Client: Which surface of the target does this minibinder cover? The target is a DUF2750 domain-containing protein from Alteromonadaceae.

Target sequence: MQTLDELISLPYERRKQAFVNIIKDTHELWILADQDGAVMLVAEDEDCIPVWPSKETAEVWQDSEWQNCTPRCIKVKDWQERWTNGMLEDDLCVVVFPVPGESAMTMFPDEFDAMLSPP

Starting binder sequence: RARSRKRRGGGLRRRFADEVNDPIKALSLRYYVYADEAETEEEYEELYREYLERKAEIREMEAARAAAR

The two are predicted to dock like this:
Amino acid sequence: MQTLDELISLPYERRKQAFVNIIKDTHELWILADQDGAVMLVAEDEDCIPVWPSKETAEVWQDSEWQNCTPRCIKVKDWQERWTNGMLEDDLCVVVFPVPGESAMTMFPDEFDAMLSPP
Amino acid sequence: RARSRKRRGGGLRRRFADEVNDPIKALSLRYYVYADEAETEEEYEELYREYLERKAEIREMEAARAAAR
Repeated sequence: MQTLDELISLPYERRKQAFVNIIKDTHELWILADQDGAVMLVAEDEDCIPVWPSKETAEVWQDSEWQNCTPRCIKVKDWQERWTNGMLEDDLCVVVFPVPGESAMTMFPDEFDAMLSPP
Repeated sequence: RARSRKRRGGGLRRRFADEVNDPIKALSLRYYVYADEAETEEEYEELYREYLERKAEIREMEAARAAAR
């Protein structure tokens, strides 16, 4: 298993692959949340929910403005059954494994599900 | 609105839930977390029904505000 420092230093395509590999083993993904719900990011004018492969990778974001957010574990099955269609209706995208200070790419929720559940 | 491929790069701006100006999105961000905490299907369905009712209320208020302008 790669260390936290190794994972967050990967370029985006490698972080995305690491995310997929990790959650295929754990069947869990992580978000950040506060008292008002799930944390949102804006990327390229899209409102997105960021997701991480582990608690520790989400916690990297807690060092500054996000001190009041806590990581939350979401089962992949529950995400696919309960988050995906609502996010599509609400025009919310997914940002996979963002790291502070780097650009990220957004993904439509149905594309995200397909990435996790190959045919 | 046609779906498009995401562009590479670009700025990543953080936005806390309290900075969300779309009341439907703000409600949904809260709902997803609450629904994830449901321990039974009955609890989940109750939360979902309340969520839909609140969405409808917000839509009515927005329609009334738009009509008054």

Consultant: It covers an exposed strand and the patch beside it. The binder's short strand pairs with the backbone of target M40 and V42. Its first helix lies across target A38, I49 and W83, a hydrophobic surface bordered by acidic D47, D78 and D90, and its second helix reaches target R82 and D90. Every structure and outcome here is a prediction, with no binding measurements behind it.

Client: The first step is R13K/Y44F. How does it fare?

Consultant: It ranks worse than the start. Binder R13 makes a backbone hydrogen bond with target V42, and Y44, in the second helix, rests against target R82. The variant cannot be placed reliably on the target, so contacts do not explain the cost of these conservative substitutions.

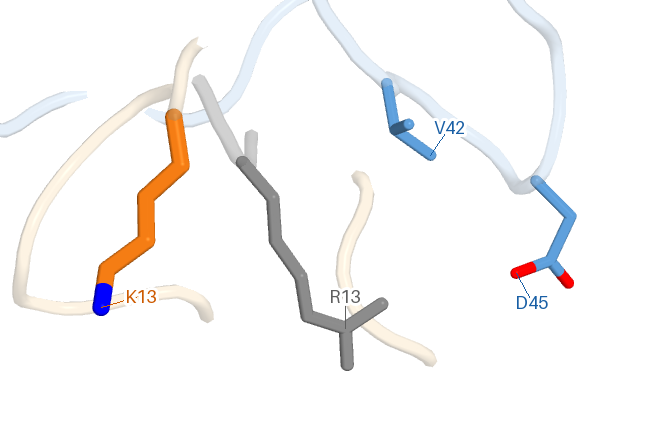
R13K near target V42 and D45, with the old side chain gray, the new one orange and target residues blue. These views use one predicted model apiece and draw its polar contacts as dashes; the text goes by what most predictions agree on, which may be fewer bonds.

Client: What about R14M/A35R?

Consultant: The pair ranks about the same and is not kept. On the binder's strand, methionine retains arginine's contacts with target L41 and W66 and adds V39, P50 and W61. In the first helix, A35 only grazes target R82, whereas arginine hydrogen-bonds to its backbone. Binder E41 loses its salt bridge to R82, which may offset the gains.

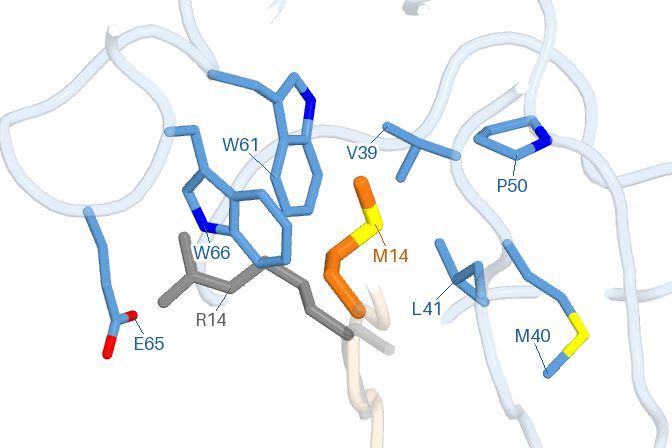
R14M among target V39, L41, P50, W61 and W66.

Client: And R13E/R15K?

Consultant: That ranks better and becomes the best design so far. Both strand positions keep their backbone pairing with target V42 and M40. Between them, binder R14 gains a salt bridge to target D63, a hydrogen bond to the W61 backbone and contact with E65. The benefit may therefore come through this neighbour, though neither substitution can be credited alone.

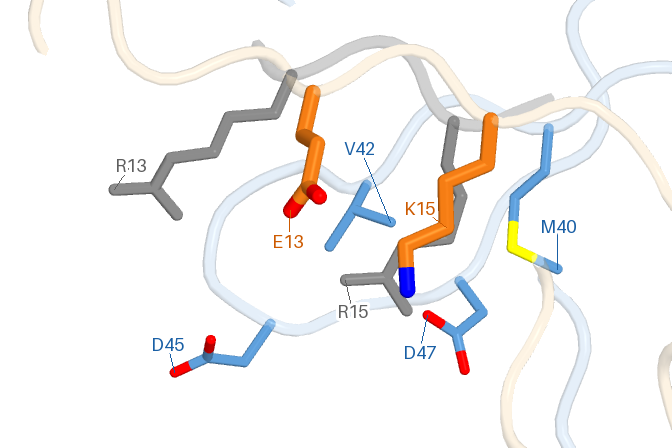
R13E/R15K beside target M40, V42, D45 and D47.

Client: What does R1A/A2K do on that background?

Consultant: It is predicted to be tolerated, without a gain, and is set aside. These positions in the binder's N-terminal loop have no lasting contact with the target before or after. Elsewhere, binder Y32 loses its hydrogen bond to target D90 at no apparent cost.

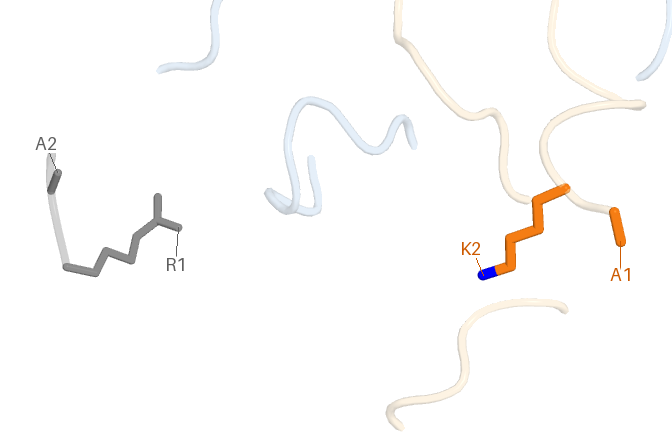
R1A/A2K, with the old binder laid onto the new pose and no target residue near enough to draw.

Client: How does Y51K compare?

Consultant: It ranks level with the best design so far, so tyrosine stays. This second-helix position trades a hydrogen bond to target D90 for a salt bridge, suggesting that either polar partner suits the carboxylate. Binder Y32 again loses its bond to D90, and binder V33 loses touch with target A33.

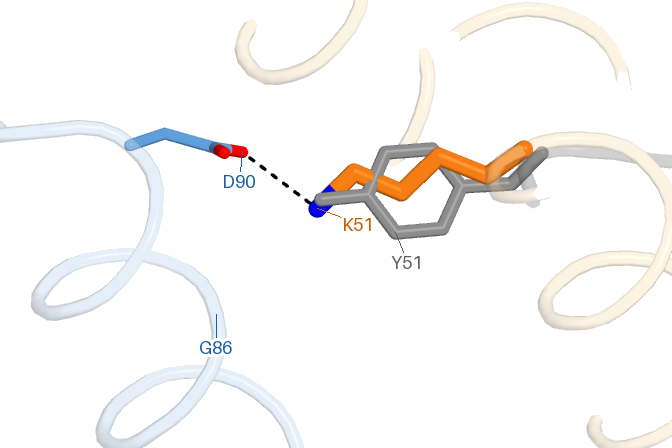
Y51K near target G86 and D90.

Client: What happens with R30P/Y32F?

Consultant: The design ranks lower, with no dependable pose. In the first helix, R30 lies against target D36, while Y32 contacts target I49 and W83 and hydrogen-bonds to D90 and the backbone of G86 and M87. Phenylalanine lacks the hydroxyl, and proline may distort the helix, so either could be responsible.

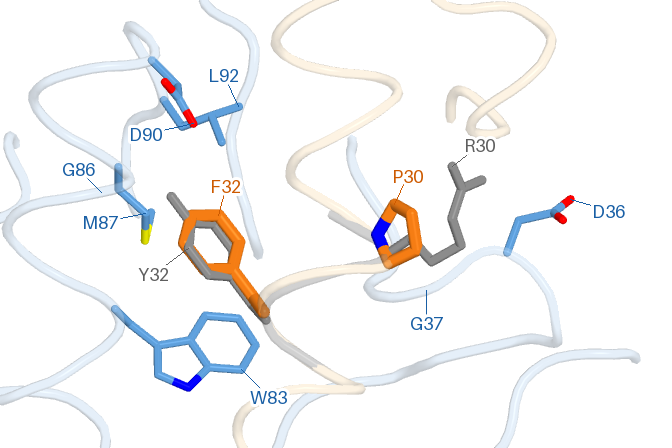
R30P/Y32F with target D36, W83, G86, M87 and D90.

Client: And R7K/Y32D?

Consultant: This is predicted to impair binding severely, and no clear complex emerges. Binder R7 is a loop residue touching target E44, and lysine preserves its charge. Aspartate at 32 would replace an aromatic ring with a negative charge in a largely hydrophobic site near target D90. That seems the likelier cause, although the step does not isolate it.

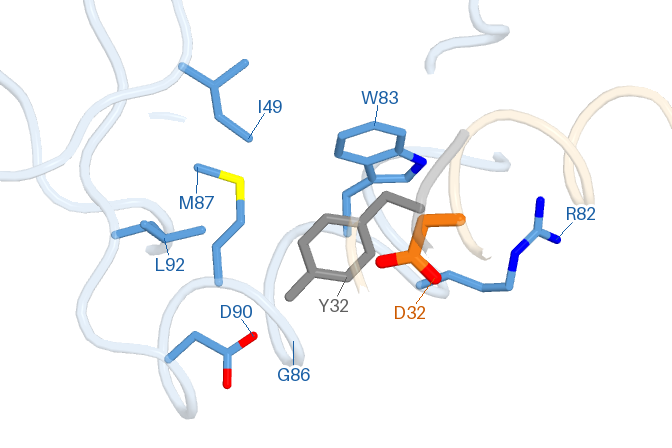
Y32D among target I49, W83, M87 and D90.

Client: Where does R3K/K25E land?

Consultant: Far lower in the ranking. Binder R3, in the loop, has no steady partner, but K25 in the first helix forms a salt bridge with target D47 and lies against D91 and L92. The variant's placement is uncertain, but glutamate would plausibly be repelled by those aspartates.

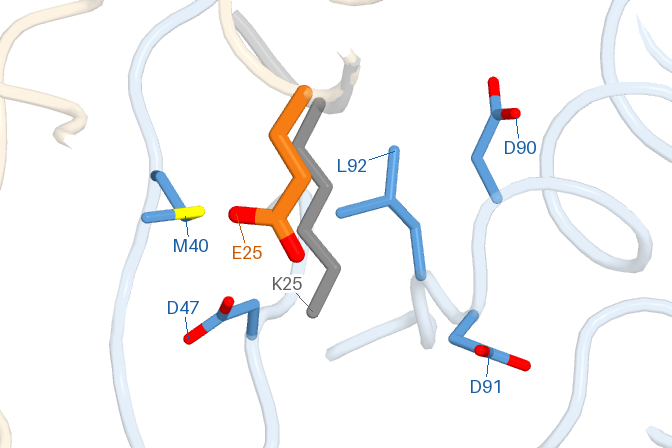
K25E near target D47, D90, D91 and L92.

Client: What is the prediction for R1Y/L29A?

Consultant: It ranks worse and yields no trustworthy pose. Binder R1 has no regular contact and has already tolerated alanine. L29, in the first helix, nestles against target A38, M40 and I49 and makes a backbone hydrogen bond with A38. Shortening it probably leaves that hydrophobic patch underfilled.

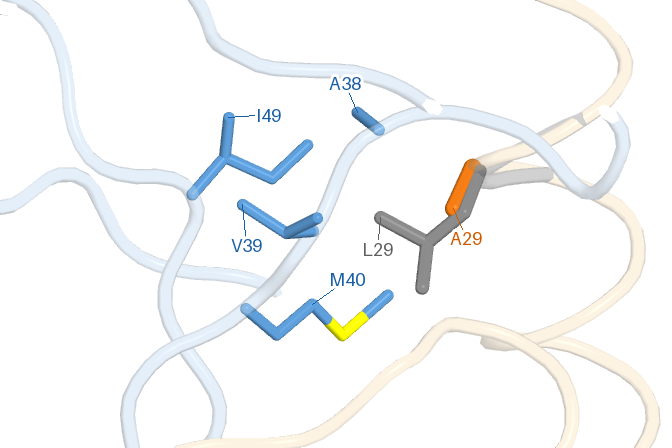
L29A against target A38, V39, M40 and I49.

Client: How about V33W/A35D?

Consultant: These first-helix substitutions are predicted to be very damaging, leaving the binding mode unresolved. Binder V33 fits against target A33, G37 and A38, and binder A35 has a backbone hydrogen bond with target R82. Tryptophan may be too bulky so close to the target's backbone, though the aspartate could also contribute.

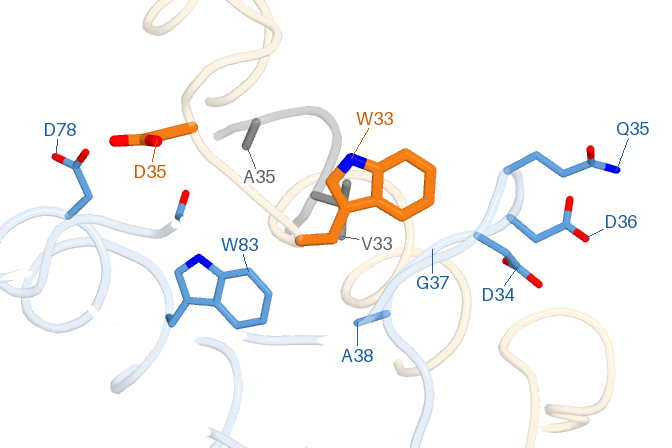
V33W/A35D near target G37, A38, D78 and W83.

Client: What comes of Y32H/D36N?

Consultant: It ranks far higher, and both substitutions carry forward. Histidine keeps contact with target W83 and G86 but gives up tyrosine's hydrogen bonds and its contacts with I49 and M87. One helical turn along, binder D36 sits against target I74, close to the like charge of D78. Asparagine keeps I74, touches W83 and hydrogen-bonds to the backbone of target C73. Relief of repulsion plus that new bond is a plausible explanation, but the two contributions cannot be separated.

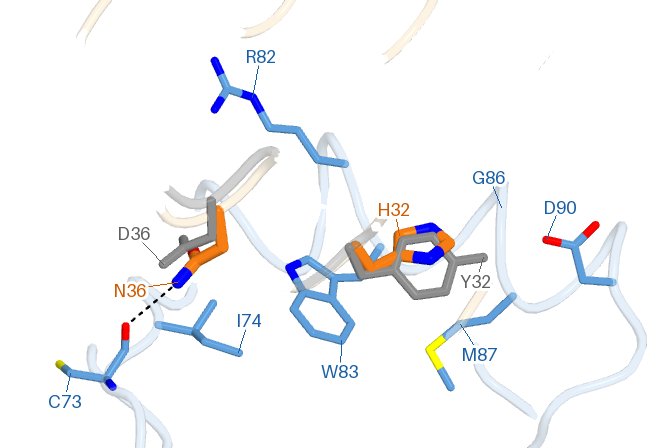
Y32H/D36N with target C73, I74, W83 and G86.

Client: With those in place, what does L12A do?

Consultant: The ranking is essentially unchanged, and leucine stays. Just before the binder's strand, L12 touches target A43 and A104, while alanine touches L41 instead. A large side chain seems unnecessary here.

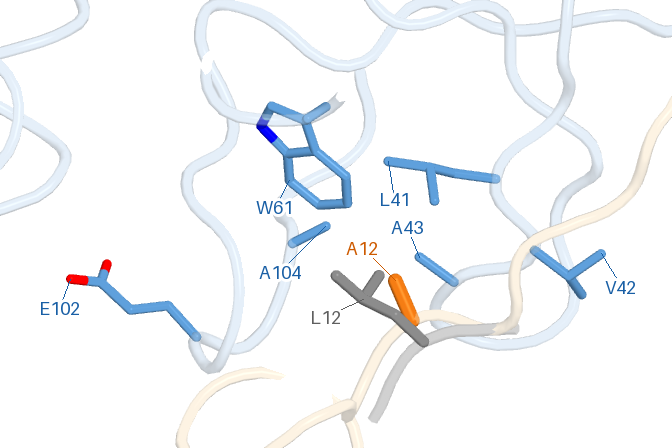
L12A near target L41, A43 and A104.

Client: And F16L?

Consultant: It is predicted to improve binding and joins the best design so far. In the loop after the strand, phenylalanine contacts target W66 and C69, whereas leucine keeps only W66. Binder R14 also loses contact with target L41. The smaller side chain may fit more easily, but the contacts alone do not explain the gain.

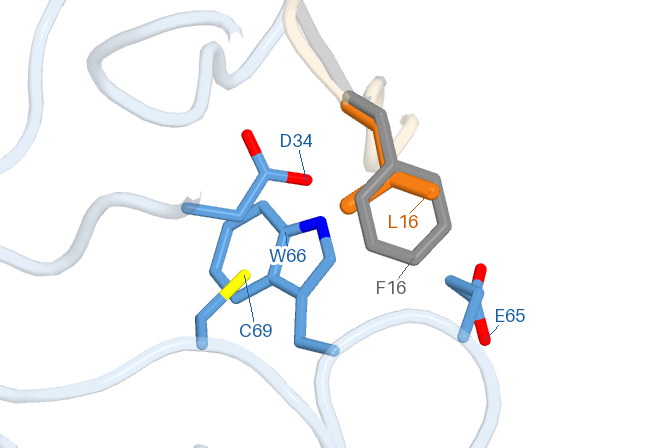
F16L beside target W66 and C69.

Client: How does K15E/H32T fare?

Consultant: It ranks far worse, and the binder has no convincing placement. Binder K15 pairs with the backbone of target M40 and lies across M40 and V42, while H32 rests on target W83 and G86. Glutamate would bring negative charge near target D47, and threonine removes the ring and suits a helix less well. Either or both may matter.

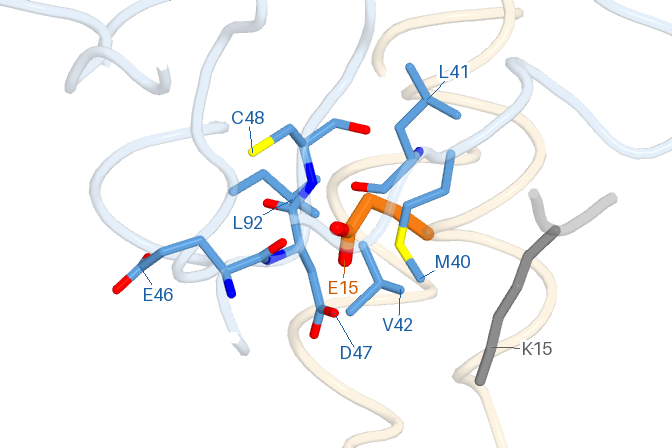
K15E near target M40, V42 and D47, with the variant laid onto the earlier design's pose.

Client: What about G11P/N36R?

Consultant: That ranks lower. Binder loop position 11 has no persistent contact as either residue. Arginine at 36 retains the contacts with target C73 and I74 but presses against target R72, another positive charge. That repulsion, or a loop stiffened by proline, may outweigh a new salt bridge from binder R30 to target D36.

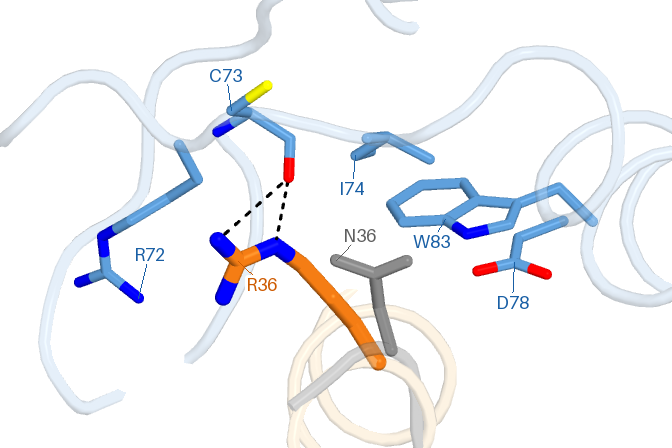
N36R among target R72, C73, I74 and D78.

Client: And R5F/E13L?

Consultant: The pair is predicted to impair binding. In the loop, R5 only brushes target M105, while phenylalanine settles against A43, A104 and T106. Leucine at 13 keeps the backbone bond to target V42 but loses glutamate's packing there. Binder N36 also loses its bond to target C73, and binder L12 and R14 shed contacts. The added hydrophobic packing apparently fails to compensate.

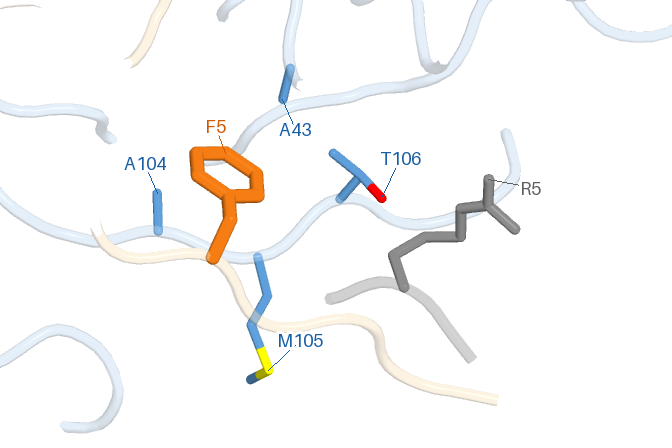
R5F near target A43, A104, M105 and T106, with the old binder laid onto the new pose.

Client: What does R14D do?

Consultant: It ranks worse. Binder R14 lies against target W61, E65 and W66 and forms a salt bridge with D63. Aspartate holds none of these contacts, the binder shifts, and the backbone bond from binder E13 to target V42 disappears. A short acidic side chain seems poorly matched to this aromatic, acidic site.

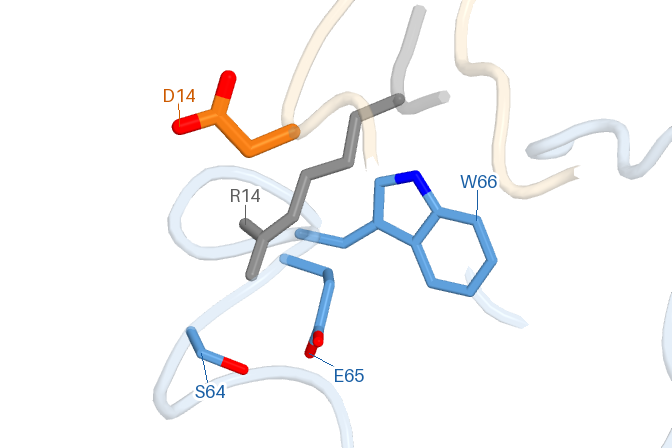
R14D near target S64, E65 and W66, with the old binder laid onto the new pose.

Client: And R14K at the same position?

Consultant: It ranks about the same, so arginine remains. Lysine lies along target L41, W61 and W66 and makes its salt bridge with E65 instead of D63. Since methionine is also tolerated in an earlier pair, a long side chain that reaches the tryptophans may matter more than positive charge.

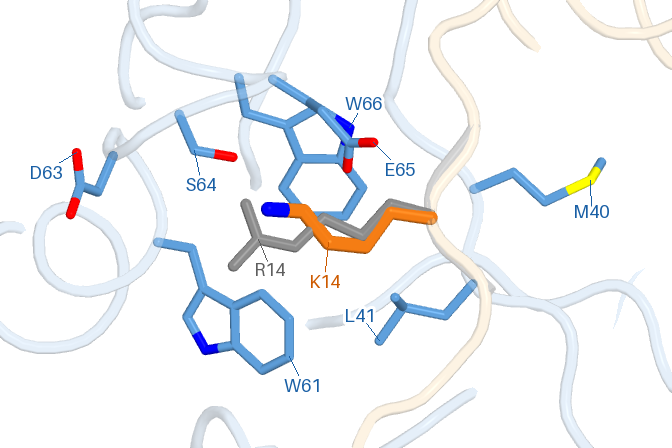
R14K among target L41, W61, D63, E65 and W66.

Client: How does V20A/K25R turn out?

Consultant: It is predicted to be strongly damaging. Alanine in the binder's loop loses valine's contact with target M40. Arginine at 25 keeps the salt bridge to target D47 but leaves D91, reaching M40 and the D90 backbone. The binder shifts, and its R14 lets go of target W61, although new salt bridges form along the strand. Preserving charge is apparently not enough here, but either substitution could drive the loss.

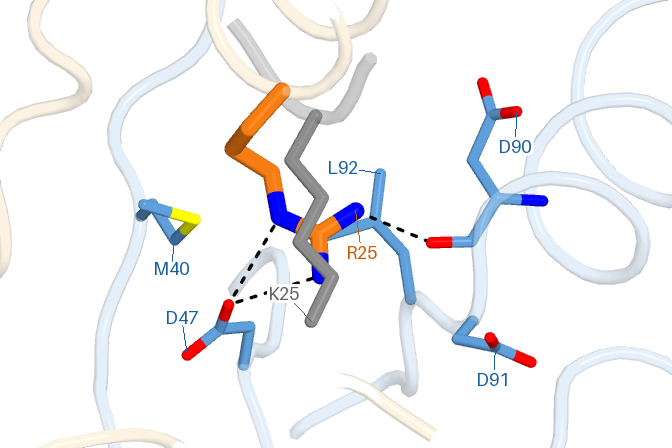
K25R with target M40, D47, D90, D91 and L92.

Client: Which design is best overall?

Consultant: The one carrying R13E/R15K/F16L/Y32H/D36N. It ranks far better than the start, and its interface is predicted with confidence.

Final binder sequence: RARSRKRRGGGLERKLADEVNDPIKALSLRYHVYANEAETEEEYEELYREYLERKAEIREMEAARAAAR

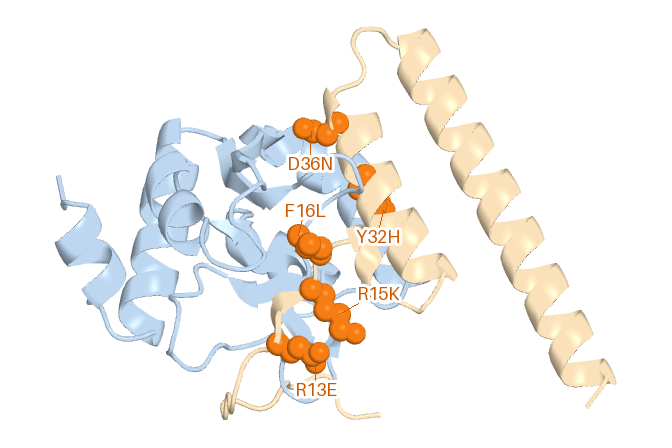
The final complex, with the target pale blue, the binder pale orange and side chains that differ from the start as orange spheres.

Client: So what does this target want from a binder?

Consultant: The predictions favor a strand whose positions 13 and 15 pair with the backbone of target V42 and M40, with glutamate and lysine the best combination tried. Between them, position 14 suits a long side chain reaching target W61 and W66, and leucine is preferred to phenylalanine at 16.

In the first helix, they favor lysine at 25 facing target D47, leucine at 29 on the hydrophobic patch, and compact valine at 33. Histidine at 32 against target W83, together with neutral asparagine at 36 by the C73 backbone, gives the largest predicted gain. Binder S28, Y51 and K55 supply polar partners for target D90, while positions 1, 2 and 12 appear permissive.

They disfavor aspartate at binder position 14. The other warnings come from paired substitutions and are less certain: avoid acidic residues at 15, 25 and 32, either charge at 36, bulk at 33, proline within the first helix, and trimming the hydrophobic side chains at 20 and 29.